# Shaping a minibinder against coenzyme PQQ synthesis protein D

The starting design is an 81-residue helical minibinder, and its target is coenzyme PQQ synthesis protein D from Ignavibacteria. All structures and binding effects described here are inferred by computation, not observed in experiments.

Target sequence: MFKKNKNLSEVNYLELTPIRNYNHIEEEKNKVSVLVPRFTNKFLVKYLVPRLKSPDIKVKLDKFGSAAWLKADGNKNVQLICDELLSEFGEEINPVVERVTKFYTQLYQYQFISFKELKERK

Starting binder: QSSLKDELRELLSIAMDEARDEEDFISSDSDEAEDVVEDFQAIVEFMREFPLSDEAAREMIRYLRIVRNQAFFNSFPPPDQ

In silico complex, binder last:
């Protein structure tokens, strides 16, 4: 049996380079809100979005999520990000690799981030 | 017409009920709670005025799922998965 997690996730995951797909705003005290566009369909953007209070969904992140989001800048692989987060927060964020991996997987599933090595290139 | 439109209507009804029930809980940011309820009502009114393509319905469903499931993102995953 060829297990995806064994052959791909442990080594390849740490070598992946996450990059944010959405803008964000910085809130008080080092917290980030991710700005997720409500709609991209041209009909909805033209006729629905002007009736809404905000064109974006604000998704609030806690202090660890905010730090991980900010480090997903397309210039650092997951291993480096985990090392930096551990340096910043110490034992409070452990087990950092497991938690960061789960967080980025959640973000990837909802298209909040991409991994540069997984995108089609020109 | 499509099960997507029926699914959207059901999901929107649930989301509106949840937003109204949590107005006081969200009232530490009460302006946001009012904005959410008003935005859901605007979507209901929009659906009465315009035919909705499957593509548009899928985007609306995605929107509602993100709004209803923000807890997935608000808290960094705990140590015990």
């Amino acid at each position: 049996m060829f297990k995806k997690n064994k052959n791909l996730s442990e080594v390849n995951y740490l070598e992946l380079t996450p990059i944010r797909n959405y803008n964000h705003i910085e809130e008080e005290k080092n917290k980030v809100s991710v700005l997720v566009p409500r709609f991209t369909n041209k009909f909805l953007v033209k006729y629905l979005v002007p009736r809404l209070k905000s064109p974006d969904i604000k998704v609030k992140l806690d202090k660890f999520g905010s730090a991980a989001w900010l480090k997903a800048d397309g210039n650092k692989n997951v291993q480096l990000i985990c090392d930096e987060l551990l340096s910043e927060f110490g034992e409070e964020i452990n087990p950092v690799v497991e938690r960061v991996t789960k967080f980025y997987t959640q973000l990837y599933q909802y298209q909040f981030i991409s991994f540069k090595e997984l995108k089609e290139r020109k | 017409q499509s099960s997507l439109k029926d699914e959207l209507r059901e999901l929107l009804s649930i989301a509106m009920d949840e937003a109204r029930d949590e107005e006081d809980f969200i009232s530490s940011d009460s302006d946001e709670a009012e904005d959410v309820v008003e935005d859901f009502q605007a979507i209901v009114e929009f659906m009465r005025e315009f035919p909705l393509s499957d593509e548009a319905a899928r985007e609306m469903i995605r929107y509602l799922r993100i709004v209803r499931n923000q807890a997935f993102f608000n808290s960094f995953p705990p140590p015990d998965q």

The binder's helix 2 sets acidic side chains against the target's Arg51, Lys53 and Lys60, while binder Phe46 rests on target Phe43, Leu44, Tyr47 and Leu48. Helix 3 runs from the target's Phe39–Asn41 loop to its Tyr110 and Phe112. In the binder's tail, Phe76 sits in a pocket lined by target Phe64, Gly65, Ile93, Arg99, Val100 and Phe103.

Each step applies one or more changes to the template, meaning the best design so far. Changes always refer to binder residues.

## The helix 2 rim and the tail

Problem 1. Suppose E38D were present. Would the design become a poorer binder of the target?

Solution. No, it is predicted to be about as good as before. Glu38, in helix 2, forms a salt bridge with target Lys53. Aspartate is one carbon shorter but keeps the charge and the bridge, which probably explains the tolerance. The starting design remains the template.

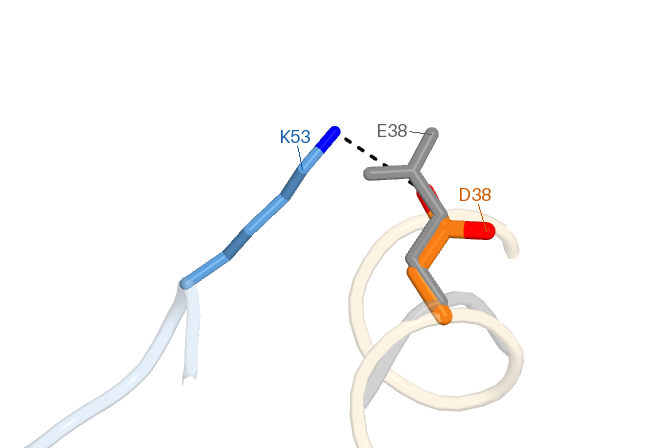
E38D beside target Lys53, with the old binder laid onto the new pose, the old side chain gray, the new one orange and the target's residues blue. Here and below, any dashes link polar atoms that lie close in one sampled model; a bond that most other predictions lack is treated as absent in the text.

Problem 2. Does D35E+P79E damage binding to the target?

Solution. It doesn't; predicted binding is stable. In helix 2, Glu35 lies against target Lys53 just as Asp35 does. In the tail, Pro79 touches target Pro95 and Arg99, whereas Glu79 keeps only Pro95 and forms no salt bridge with the arginine. Neither change is kept.

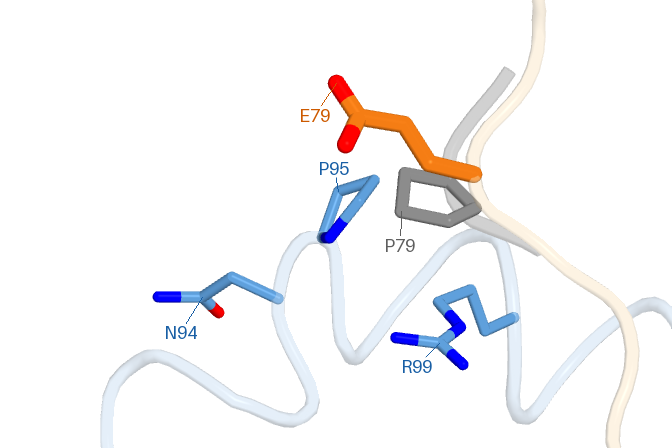
P79E with target Asn94, Pro95 and Arg99.

Problem 3. Would the binder bind better or worse after P77W?

Solution. Neither; it is expected to be similar. Pro77 rests on target Lys102 and Phe103 and makes a backbone hydrogen bond to Arg99. Trp77 gives up that bond and reaches the pocket around target Phe64, Ile93 and Val100, while binder Phe76 loses its hold on target Asp62 and Phe64. The two rings seem to compete for one site, and the template stays.

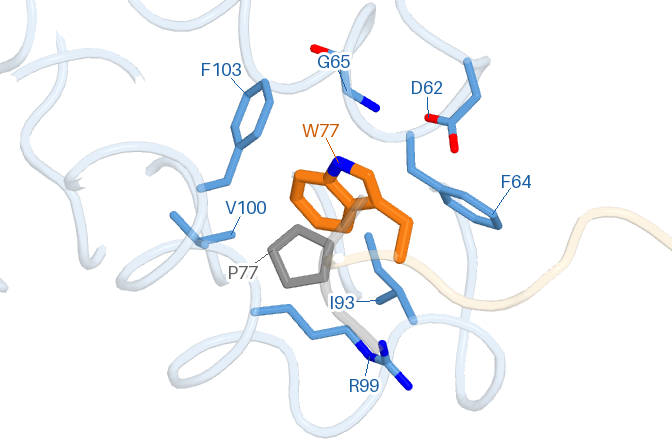
P77W among target Phe64, Ile93, Arg99, Val100 and Phe103.

## Helix 3 and its flanking loops

Problem 4. Where does the E59K+F76M variant land relative to the template?

Solution. Far below it in predicted binding. Glu59, in helix 3, hydrogen-bonds to target Thr40 and to the backbone of Thr40 and Asn41. Lysine, which cannot accept hydrogen bonds, only grazes this loop. Met76 retains most of Phe76's pocket contacts, losing Gly65. The contacts cast more suspicion on Lys59, but the pair cannot separate the effects, and both are dropped.

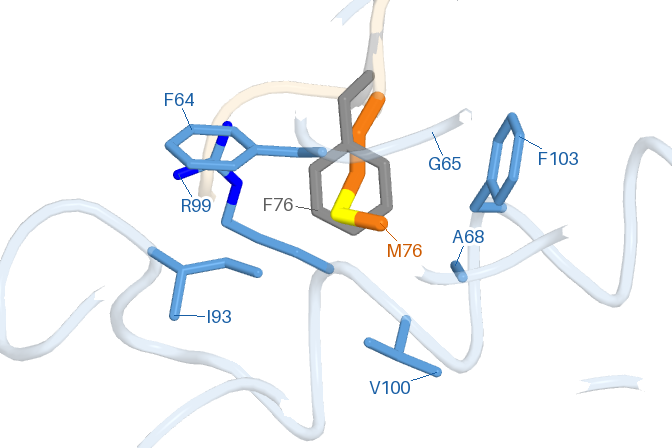
F76M with target Phe64, Ile93, Val100 and Phe103.

Problem 5. How does binding shift, if at all, with E59Y?

Solution. It shifts sharply downward in the prediction. Tyr59 still touches target Phe39 and Asn41 and hydrogen-bonds to Thr40, but both of glutamate's bonds to the target backbone disappear. Since this change stands alone, position 59 clearly matters to the model, probably because a bulky ring cannot place an acceptor where the loop needs one. Glu59 stays.

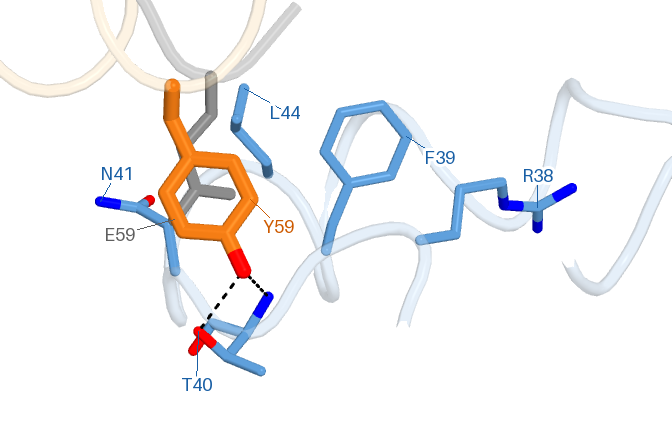
E59Y beside target Phe39, Thr40 and Asn41.

Problem 6. What would you expect if P51L+A56G were applied to the binder?

Solution. Expect weaker binding. Pro51, in the loop before helix 3, brushes target Phe43, and Ala56, within that helix, rests on target Leu44. Neither replacement makes a lasting contact, and binder Phe46 also leaves Leu44. Losing alanine's methyl group or loosening the backbone at either position could be responsible. The pair is discarded.

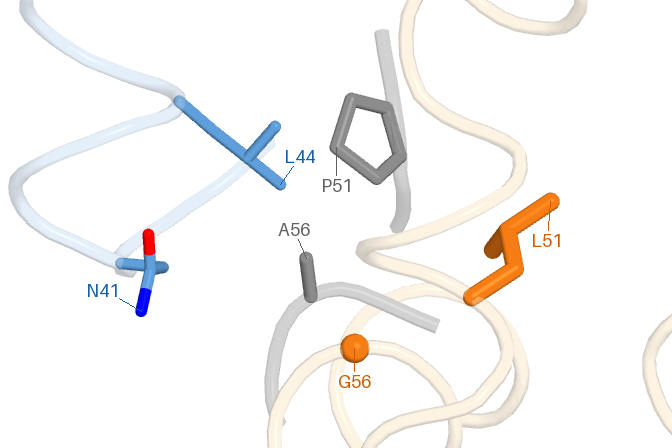
P51L+A56G with target Asn41 and Leu44.

## Helix 2 and the tail pocket

Problem 7. Suppose E49M were present. Would this be a poorer binder?

Solution. No, the model rates it about the same. Glu49, in helix 2, forms a salt bridge with target Arg51, while Met49 finds no stable partner. The bridge appears dispensable, as solvent-exposed charge pairs often are. The template is unchanged.

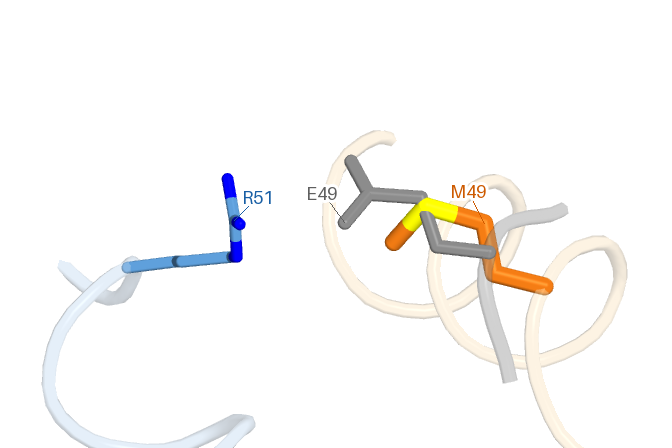
E49M near target Arg51.

Problem 8. Does D35Y+E49P harm binding?

Solution. It does; predicted binding suffers. Tyr35 extends the contact of Asp35 from target Lys53 to Ser54, but removes a negative charge beside a basic patch. Pro49 loses the bridge to target Arg51, which the previous step suggests costs little. Proline's disruption of helix 2 or the replacement at 35 is the likelier cause. Neither is kept.

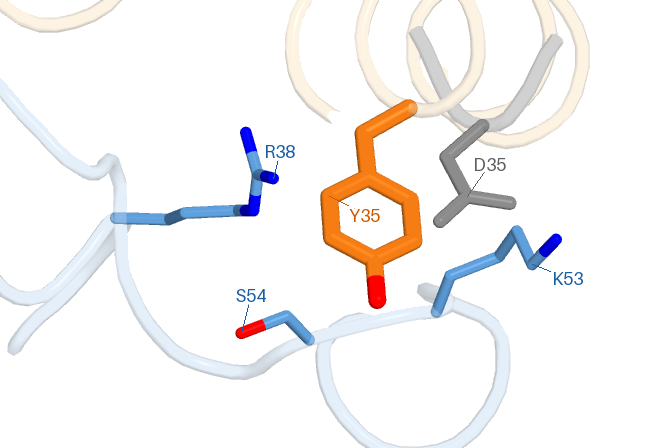
D35Y with target Arg38, Lys53 and Ser54.

Problem 9. Would the binder do better or worse after F76Y+Q81R?

Solution. Worse, according to the prediction. Of Phe76's many pocket contacts, Tyr76 keeps only target Phe103, and binder Asn74 loses its hydrogen bonds to the backbone of target Lys60 and Asp62. The terminal residue 81 has no persistent contact either way. A hydroxyl group plausibly fits badly in this largely nonpolar pocket, though that change is not tested alone. The template stays.

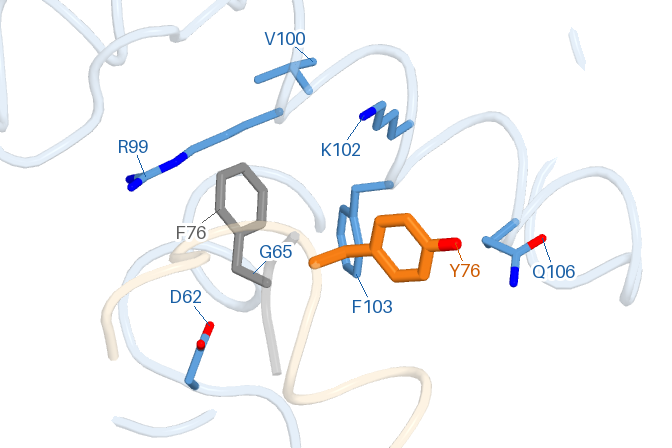
F76Y with target Asp62, Arg99, Val100 and Phe103.

## The polar contacts of helix 3

Problem 10. Where does N74D land relative to the template?

Solution. On par, as modelled. Asn74, at the end of helix 3, hydrogen-bonds to the backbone of target Lys60. Aspartate lacks the amide donor and loses that bond, but the backbone-to-backbone bond with target Asp62 survives and may be sufficient. The change is not adopted.

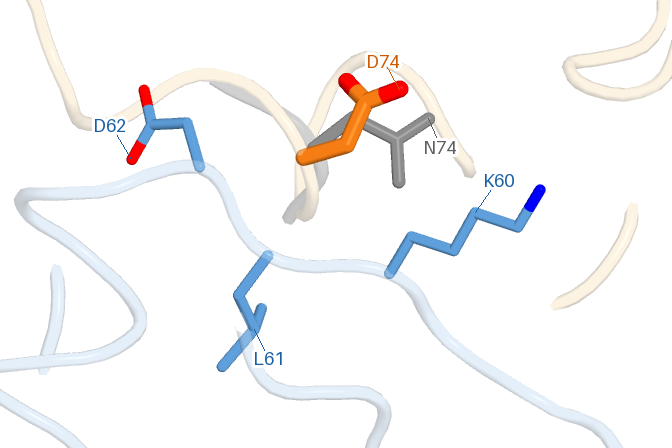
N74D beside target Lys60, Leu61 and Asp62.

Problem 11. Can you tell how binding shifts, if at all, with R62W?

Solution. It doesn't shift appreciably in the model. Arg62, in helix 3, hydrogen-bonds to target Tyr22, whereas Trp62 leans on target Val36. A polar contact seems to be traded evenly for a nonpolar one, and Arg62 stays.

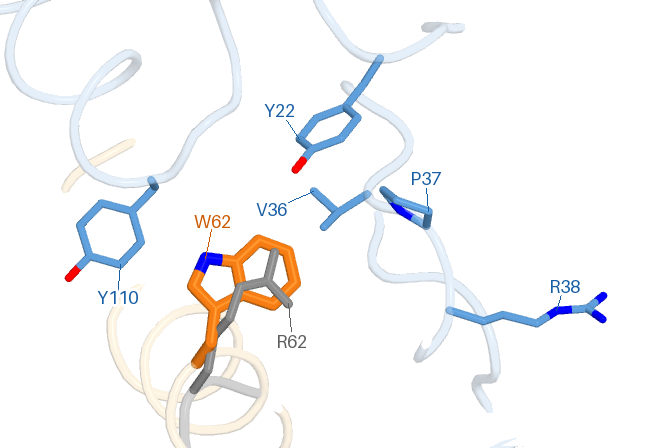
R62W with target Tyr22, Val36 and Tyr110.

Problem 12. What would you expect from E59R?

Solution. Expect weaker binding. Arg59 keeps a hydrogen bond to target Thr40 but loses glutamate's packing against the loop and both bonds to its backbone. Arginine's side chain is a donor, so it presumably cannot satisfy backbone NH groups there. It is not kept.

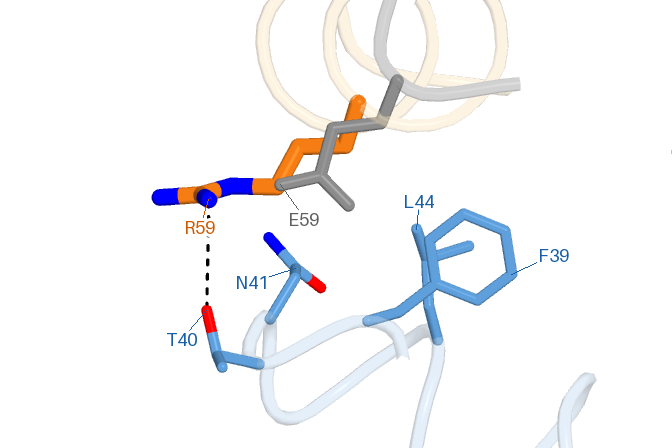
E59R beside target Phe39, Thr40 and Asn41.

Problem 13. Suppose D39E+E59Q were present. Would the design become a poorer binder?

Solution. No, it is predicted to be a better one. In helix 2, Asp39 touches target Leu52 and hydrogen-bonds to the Lys53 backbone; the longer Glu39 keeps Leu52 but switches to a salt bridge with target Arg38. Gln59 preserves the hydrogen bonds to target Thr40 and Asn41, consistent with a need for a glutamate-sized acceptor, charged or not. Binder Asp35 also gains a bridge to target Lys53, and binder Glu55 settles against target Asn41. Neither change can take sole credit, and both enter the new template.

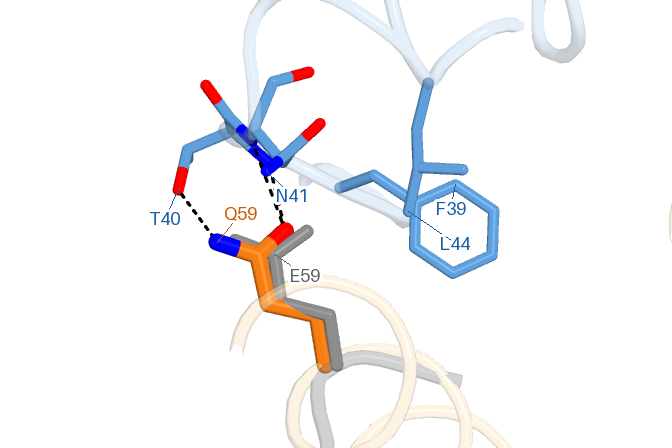
E59Q with target Phe39, Thr40, Asn41 and Leu44.

## The acidic residues around the interface

Problem 14. Does E38P+E55K damage binding?

Solution. It does; computed binding falls. Pro38 removes the salt bridge to target Lys53 and puts a helix-breaking residue into helix 2. In helix 3, Glu55 hydrogen-bonds to target Asn41, which Lys55 hardly reaches. Either loss could matter, and the pair is dropped.

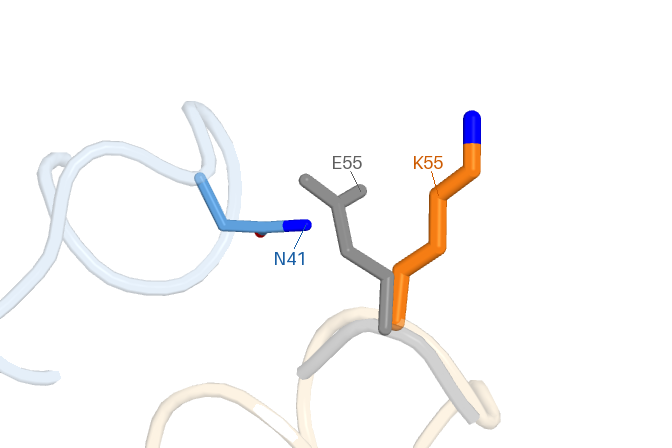
E55K near target Asn41.

Problem 15. Would the binder bind better or worse after E38D+E55R?

Solution. Worse, the model suggests. Arg55 loses the hydrogen bond to target Asn41, just as lysine does. E38D is neutral in step 1, which hints that the positive charge at 55 is at fault. On this template, however, Asp38 also loses hold of target Lys53, so the cause remains uncertain. The template stays.

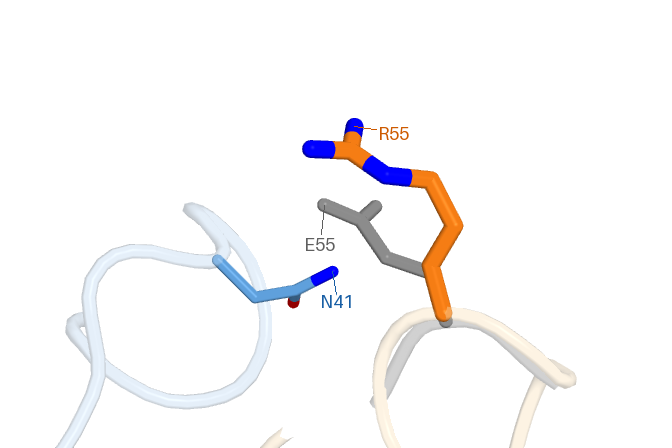
E55R near target Asn41.

Problem 16. Where does E32I+E39M land relative to the template?

Solution. Far below it, by prediction. Both changes swap a helix 2 acid for a hydrophobic side chain. Ile32 loses the salt bridge to target Lys60 and gains nothing. Met39 gives up the bridge to target Arg38 and lies against target Phe39 and Leu52, while binder Asp35 takes over Arg38. These contacts do not reveal which change causes so large a drop. Both are discarded.

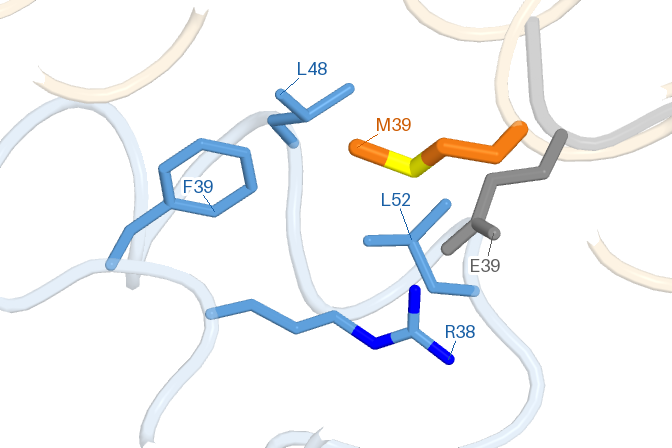
E39M with target Arg38, Phe39, Leu48 and Leu52, the old binder laid onto the new pose.

Problem 17. How does binding shift, if at all, with E39S?

Solution. Predicted binding shifts upward. Ser39 only skims target Arg38 and Leu52, giving up glutamate's salt bridge, but its neighbors rearrange. Binder Asp35 moves from target Lys53 to bridge Arg38, binder Ile43 moves from target Leu48 to Phe39, and binder Phe50 regains target Tyr47. A small side chain may let the helix seat more comfortably. It also suggests that the drop in step 16 comes from Ile32 or methionine's bulk, rather than the lost bridge at 39. E39S joins the template.

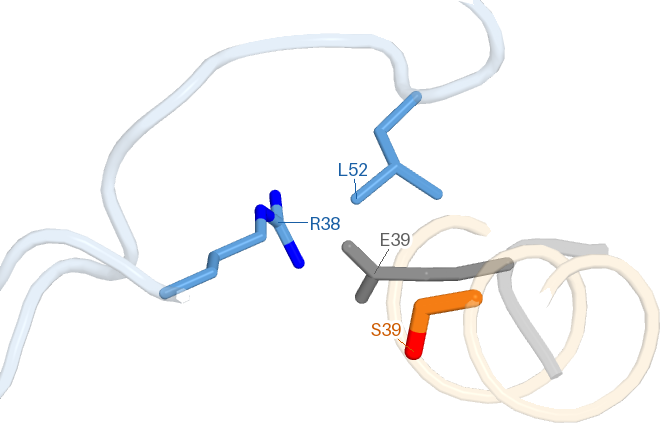
E39S near target Arg38 and Leu52.

Problem 18. What would you expect if D80N were applied?

Solution. Expect roughly unchanged binding. In the tail, Asp80 makes only glancing contact with target Lys102, and Asn80 does the same with target Glu98. Charge seems to matter little at this peripheral position, and the change is not kept.

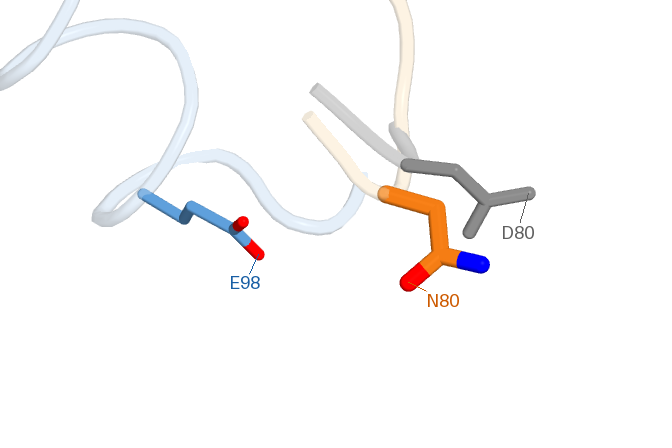
D80N near target Glu98.

## What this target wants

The best design is the template from step 17. It differs from the start by D39S+E59Q and is predicted to bind far better, with a confidently modelled interface.

Final binder: QSSLKDELRELLSIAMDEARDEEDFISSDSDEAEDVVESFQAIVEFMREFPLSDEAARQMIRYLRIVRNQAFFNSFPPPDQ

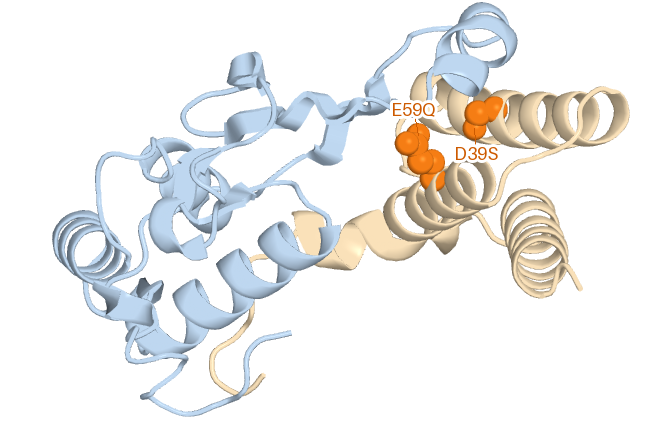
The whole final complex, with the target pale blue, the binder pale orange and the side chains that differ from the start as orange spheres.

The predictions favor a broad nonpolar core. Binder Phe46, Phe50, Ala56 and Met60 cover the target's Phe39–Leu48 region, while binder Tyr63, Ile66 and Phe73 span target Ile57, Tyr110 and Phe112. Most of these are never varied, so their importance is inferred from contacts. Phenylalanine is the best-supported choice at binder position 76, and an extra ring at 77 adds nothing.

At position 59, the predictions favor glutamine or glutamate, able to hydrogen-bond with the backbone of target Thr40 and Asn41. At 39 they favor a small serine, with acids at 32, 35 and 38 facing target Lys60, Arg38 and Lys53, and Glu55 retained near target Asn41. Positions 49, 62, 74 and 80 tolerate the single changes tried.

They disfavor tyrosine and arginine at 59. Less certainly, because these appear only in pairs, they argue against lysine at 59, basic residues at 55, tyrosine at 76, proline in helix 2, glycine at 56 and hydrophobic replacements along the acidic rim.